Design review of a minibinder against the Peptoniphilaceae Veg protein

Target, Veg protein: MDQMALIKNELEENLGKRVIVKANKGRKKYVTKKGILKSVYPSIFSVDVKNGDKLTTSTYTYSDVLTHTVKITILDDGIEFKDAKKYS

Starting binder, 80 residues: NSMSGKEAYDLGKDDAKNFSKKVQRKLAKGIERLGKAKSRKALRRAARRLLRRLKRLAKKYNLDEDNVGSMKKMLYAVLQ

Computed backbone of the complex, before any changes:
């Protein structure tokens, strides 16, 4: 089984859930943001991330997760965003 | 699996909201062309055009690198 396919499947199962995104911005700097897992596509996925008072859409690749460039922590807190979308 | 034109259009619209209204207007036609593409070849051509425009706008308006990067990742997914 392809490791990127495993990541995709896990995210698909958790669409709409709140997530914590930890992204490596280079130069050993990491940014941590709260968001909602918004959409899953064949090679990429999107998260609506909170930047201060704004909610913005950010796009990541499954390769970003596999290489630890981005870490997605799914919060299983009973809150689910119903507008989440699965595309294939 | 490659991203469809409809998927690219939908995500492109969402990603574009990260920019000012002025920049959103300058990207609107490029994003619309993604959704209207009738072939894989037309979709890829539209994606390349939009990528070039995004790069020009990023320099001209000093656009946020994370927001530009997000839209680039969508466009690269179309081009894969």
């Amino acid at each position: 089984m392809d490791q990127m396919a495993l990541i995709k499947n896990e995210l698909e199962e958790n669409l709409g859930k709140r997530v914590i995104v930890k992204a490596n911005k280079g130069r050993k700097k990491y940014v941590t943001k709260k968001g909602i897992l918004k959409s899953v596509y064949p090679s990429i996925f999107s998260v609506d991330v909170k930047n201060g008072d704004k909610l913005t859409t950010s796009t990541y690749t499954y390769s970003d997760v596999l290489t630890h460039t981005v870490k997605i922590t799914i919060l299983d807190d009973g809150i689910e965003f119903k507008d989440a979308k699965k595309y294939s | 699996n490659s991203m469809s034109g409809k998927e690219a259009y939908d995500l492109g619209k969402d990603d574009a909201k990260n920019f000012s209204k002025k920049v959103q207007r300058k990207l609107a036609k490029g994003i619309e062309r993604l959704g209207k593409a009738k072939s894989r070849k037309a979709l890829r051509r539209a994606a390349r055009r939009l990528l070039r425009r995004l790069k020009r706008l990023a320099k001209k308006y000093n656009l946020d690198e994370d927001n530009v990067g997000s839209m680039k990742k969508m466009l690269y997914a179309v081009l894969q």

The site lay mainly on the target's strands, at K25, K33, I44, S46, T56 through T61 and Y87, together with the loop residues Y41, P42, S43 and S88 and the helical D64. All structures and binding effects here were computed, and experiments might show otherwise.

Each step made substitutions in the best design so far, called the reference, and was judged against it. The first reference was the starting binder, which the model could not place reliably on the target.

In step 1, the model estimated that E7R/D14E diminished binding. The substitutions reversed one charge and lengthened an acidic side chain in the binder's helix 1. Neither design had a dependable pose, so no contact could explain the result.

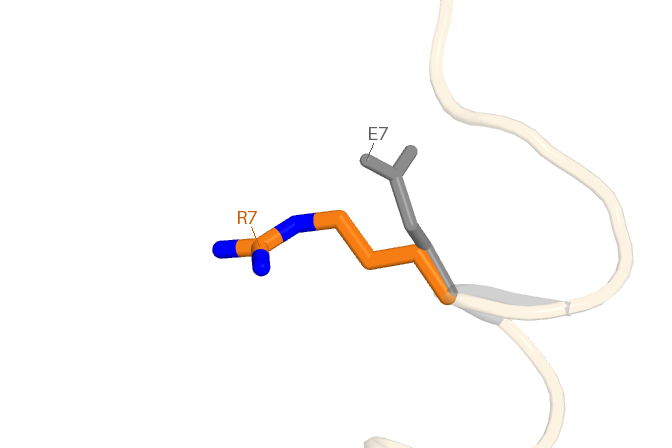
E7R, with no target residue near enough to draw; close-ups show the old side chain in gray, the new one in orange and target residues in blue. The close-ups each come from a single predicted structure, whose polar contacts are dashed; the text goes by what most predictions agree on, which may be fewer bonds.

Step 2, D66Q/A77R in the binder's helix 4, weakened predicted binding. It removed a negative charge and put a long cationic side chain in place of a small one, and the binder's placement stayed uncertain.

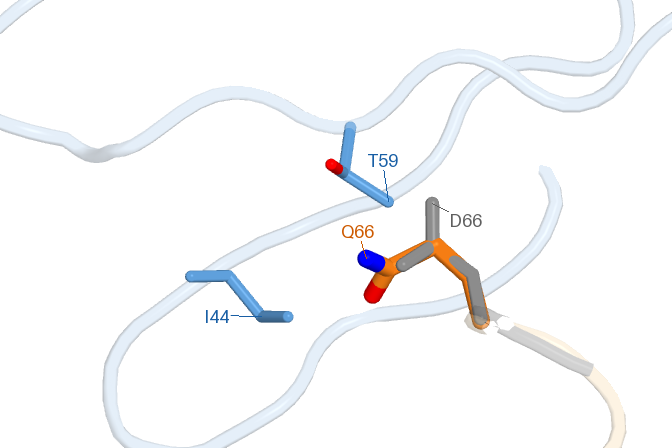
D66Q, with target I44 and T59.

In step 3, N1W/E7K/K73N, spread over the binder's N-terminal loop, helix 1 and helix 4, was predicted to disfavor binding. A basic residue at position 7 again appeared in a poorer variant, but the accompanying substitutions and unresolved pose left the cause open.

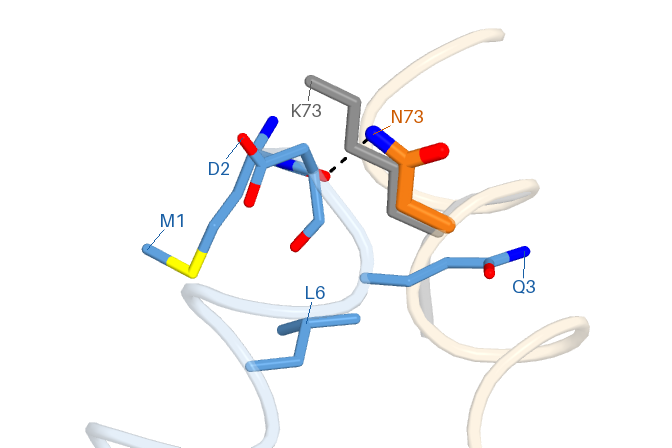
K73N, with target M1, D2, Q3 and L6.

Bearing L11V/K73H in step 4, the binder was expected to bind less strongly. Valine shortened a hydrophobic side chain in helix 1, and histidine removed most of a positive charge in helix 4. There were still no trustworthy contacts to interpret, and the starting binder remained the reference.

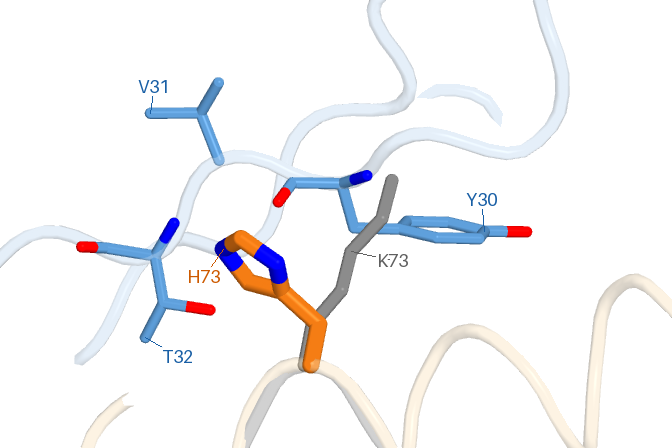
K73H, with target Y30, V31 and T32.

In step 5, the model estimated that E7Q/N67D boosted binding, and a well-defined pose emerged. Binder Q7 in helix 1 rested against target Y41 and Y87, while D67 in helix 4 made no lasting contact. A neutral amide plausibly suited those aromatic rings better than a carboxylate, which is costly to withdraw from water, although neither substitution was tested alone. Both entered the reference.

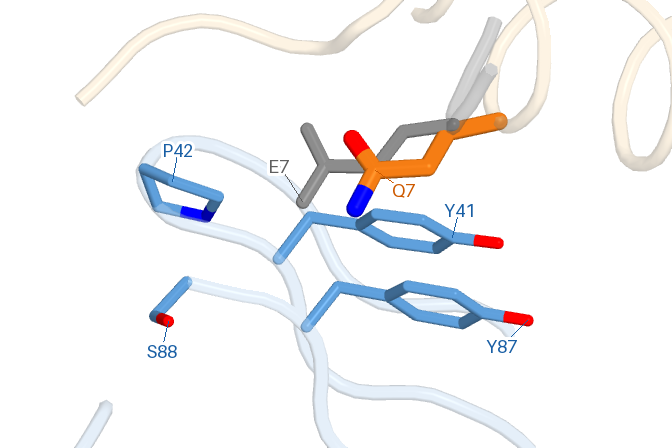
E7Q, with target Y41, P42, Y87 and S88.

Step 6, N1Y/S2E/D14E in the binder, greatly weakened predicted binding. Its loop residues N1 and S2 had only grazed target P42, whereas D14 had formed a salt bridge with target K38 and leaned on T57. The variant lost its defined pose even though glutamate kept the charge at 14, and the loss could not be assigned to any one substitution.

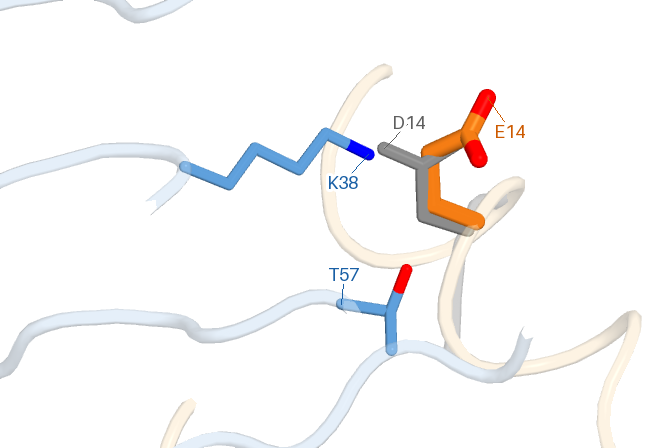
D14E, with target K38 and T57.

In step 7, L11A/S70E/M74H on the binding face was computed to disfavor binding strongly. Binder L11 had packed against target Y41. In helix 4, S70 had sat against target S58 and hydrogen-bonded to T59, including its backbone, while M74 had brushed target I44 and T59. No reliable pose survived, perhaps because alanine covered less of the tyrosine and glutamate fitted poorly so near the strand.

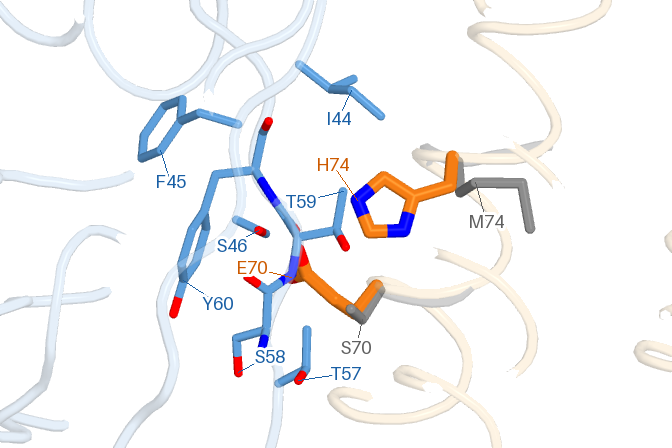
S70E and M74H, with target residues including I44, S58 and T59.

With L75F alone in step 8, the binder was predicted to bind far less strongly. L75, in helix 4, had made no persistent target contact, so the contacts did not explain why the pose became uncertain. The larger ring may have disturbed the binder's own packing.

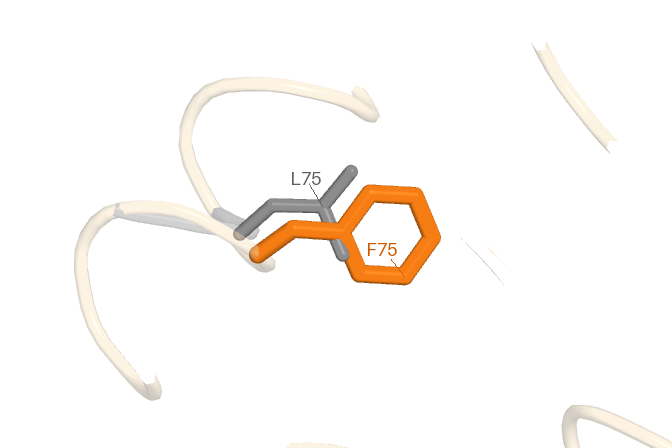
L75F, with no target residue near enough to draw.

In step 9, the model estimated that D10M/D14P sharply diminished binding. Both substitutions removed acids from the binder's helix 1, where D10 had lacked a steady partner and D14 had engaged target K38 and T57. The variant could not be placed with confidence, and the step 5 design remained the reference.

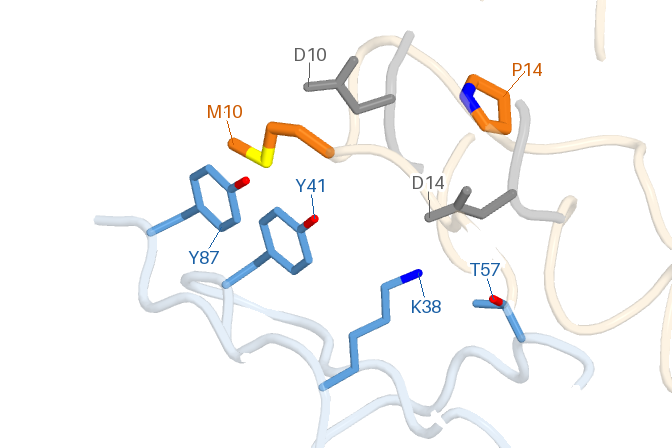
D10M and D14P, with target K38, Y41, T57 and Y87.

Step 10, D14P alone in the binder, greatly strengthened predicted binding and was carried forward. P14 still lay against target T57 but gave up the salt bridge to K38. Binder N18 gained a hydrogen bond to target T56, while binder D15 and S70 lost hydrogen bonds to T59, though S70 kept its bond to that residue's backbone. These exchanges did not readily explain so large a gain; proline, which often bends helices, may have adjusted how helix 1 met the strand. The salt bridge was evidently dispensable, and comparison with step 9 marked D10M as harmful alongside P14.

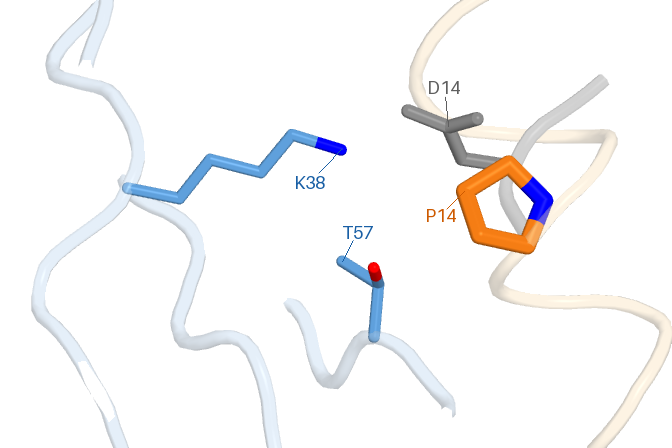
D14P, with target K38 and T57.

In step 11, Q7E/S70N within the binding region was predicted to disfavor binding heavily. Binder Q7 had contacted target Y41 and Y87, and S70 had bonded to the target's T59 backbone, but the variant found no settled position. Either the restored charge beside the tyrosines or the larger side chain against the strand could have been responsible.

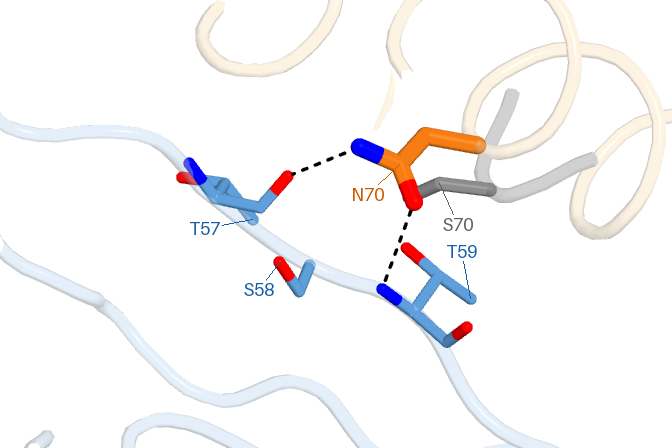
S70N, with target T57, S58 and T59.

Carrying D10H/M74R in step 12, the binder was expected to bind much less strongly. Its D10 had held no steady contact and its M74 had only skimmed target I44 and T59, so lost contacts hardly accounted for the now unreliable pose. An arginine charge near the hydrophobic I44 was one possible cause.

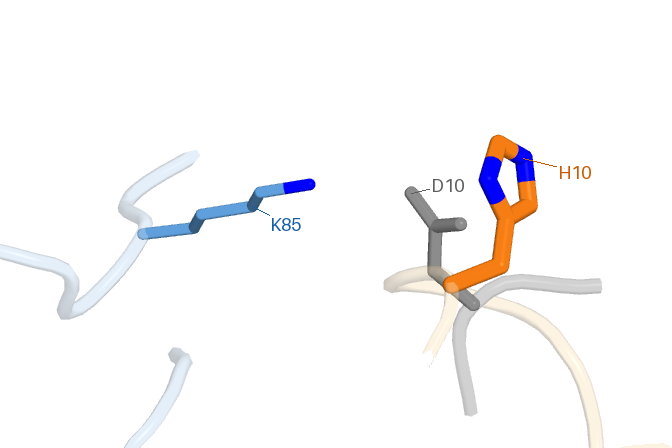
D10H, with target K85.

In step 13, the model estimated that K6N/L11G/S70F severely diminished binding, leaving no dependable pose. Binder K6 in helix 1 had had no regular partner. Glycine, however, removed the side chain that had met target Y41 and may have loosened the helix, while phenylalanine replaced the hydroxyl near the target's T59 backbone with a bulky ring.

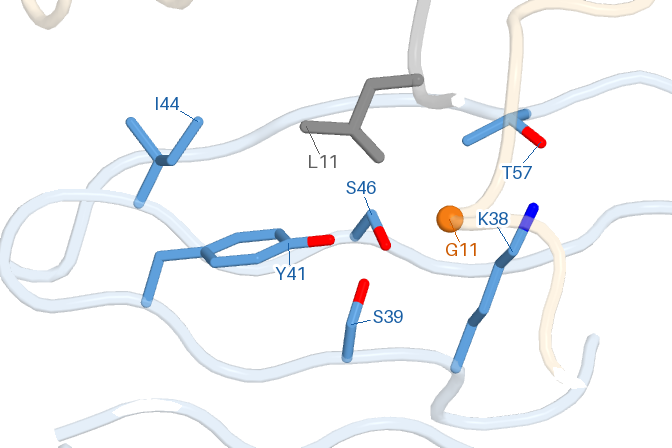
L11G, with target residues including Y41, I44 and T57.

Step 14, S2P/D15L/L75F in the binder, strengthened predicted binding, and all three substitutions entered the reference. In helix 1, D15 had scarcely reached target T57 and T59, whereas L15 packed against both. Binder Q7 gained a hydrogen bond to the backbone of target S88, D10 gained one to target Y87, and L11 reached target T59. In exchange, binder P14 and K73 lost their packing against target T57 and T59, respectively, and N18 lost its hydrogen bond to target T56.

Binder positions 2 and 75 had no stable target contact before or after. Leucine against the threonine methyl groups was therefore the likeliest source of the gain, particularly as L75F alone had fared badly, but no variant isolated it.

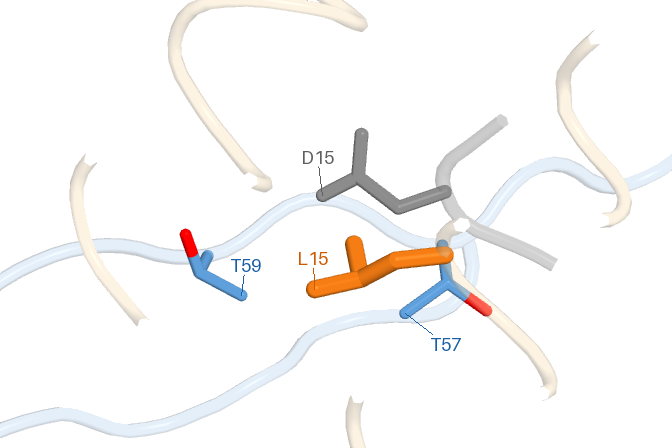
D15L, with target T57 and T59.

In step 15, L15Q/S70N at the interface was computed to disfavor binding strongly, although the pose stayed defined. Binder Q15 traded leucine's packing for a hydrogen bond to target T59. N70 still lay against target S58 and T59 and bonded to the backbone of T57 and T59, but lacked the bond that S70 had made through its own backbone. Binder K73 gained packing and a hydrogen bond at target T59, while L11 lost contact with that residue and Q7 lost its bond to target S88. The new polar contacts apparently did not repay what was lost.

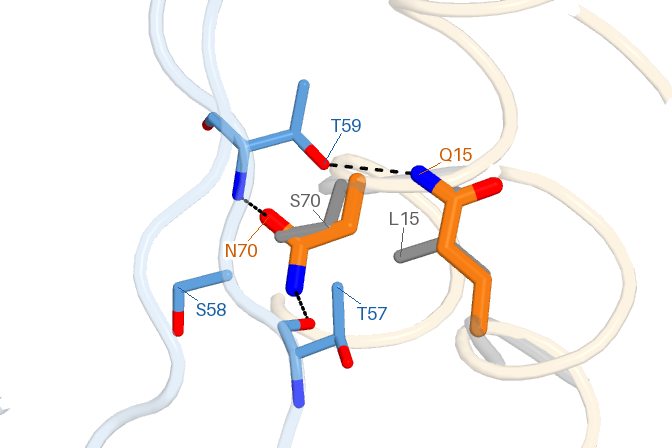
S70N and L15Q, with target T57, S58 and T59.

Bearing L11A/A77I in step 16, the binder was predicted to bind far less strongly. Its A11 still touched target Y41 and added a backbone hydrogen bond to it, but no longer reached T59, and binder D10 lost its bond to target Y87. In helix 4, I77 contacted target S43 as well as I44, which A77 had already met, and binder M74 settled against I44. The shorter side chain at 11 may have cost more than helix 4 gained, or isoleucine may have shifted the fit.

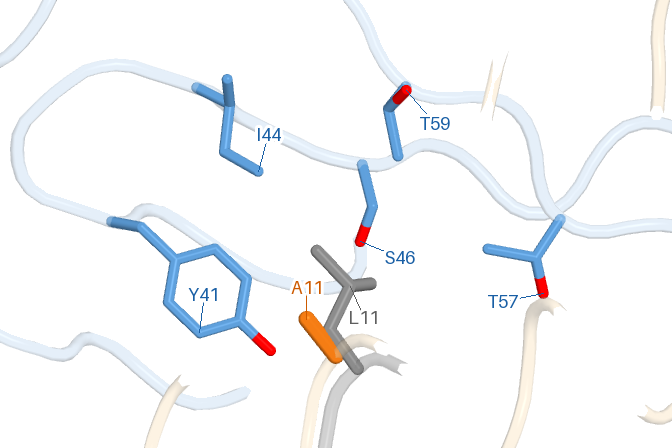
L11A, with target Y41, I44, S46, T57 and T59.

In step 17, the model estimated that L15P/S70A greatly diminished binding, and the placement became uncertain again. Proline replaced the binder leucine that had covered target T57 and T59 and, directly after P14, may have distorted helix 1. Alanine removed the hydroxyl that had bonded to the target's T59 backbone.

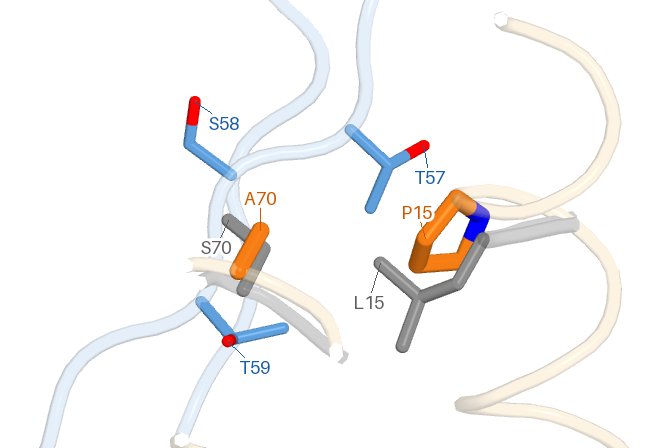
S70A and L15P, with target T57, S58 and T59.

The best design was the step 14 reference, carrying S2P/E7Q/D14P/D15L/N67D/L75F. It had a confidently modelled interface and was predicted to bind far better than the start.

Final binder: NPMSGKQAYDLGKPLAKNFSKKVQRKLAKGIERLGKAKSRKALRRAARRLLRRLKRLAKKYNLDEDDVGSMKKMFYAVLQ

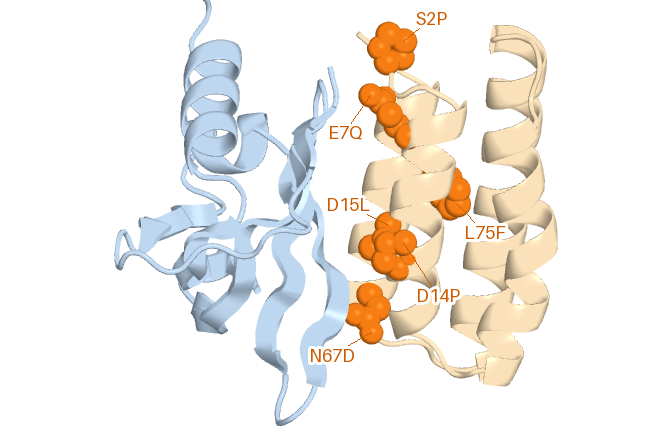
The final complex, with the target in pale blue, the binder in pale orange and side chains that differ from the start as orange spheres.

Overall, the predictions favored a binder whose helices 1 and 4 met the target's T56 to T59 strand and the nearby Y41, I44 and Y87. In helix 1, they favored neutral glutamine at 7 against the tyrosines, leucines at 11 and 15 across target Y41, T57 and T59, and aspartate at 10 bonding to target Y87. Proline at 14 was the only substitution to show a predicted benefit by itself. In helix 4, they favored a small hydroxyl side chain, serine, at 70 against the target's T59 backbone. Binder D66 and K73 added salt bridges to target K25 and D64, respectively. Binder N1, M3 and A77 covered the target's Y41, P42 and I44 patch, and binder N18 met target T56 and T57, although none of these supporting positions was tested singly.

The predictions disfavored variants with a charge at 7, a smaller residue at 11, glutamine or proline at 15, methionine or histidine at 10, histidine or arginine at 74, a bulkier residue at 77, or any tested replacement for S70. Most of these warnings came from combined substitutions, so they applied more firmly to the combinations than to each position. F75, though present in the best design, was disfavored when introduced alone.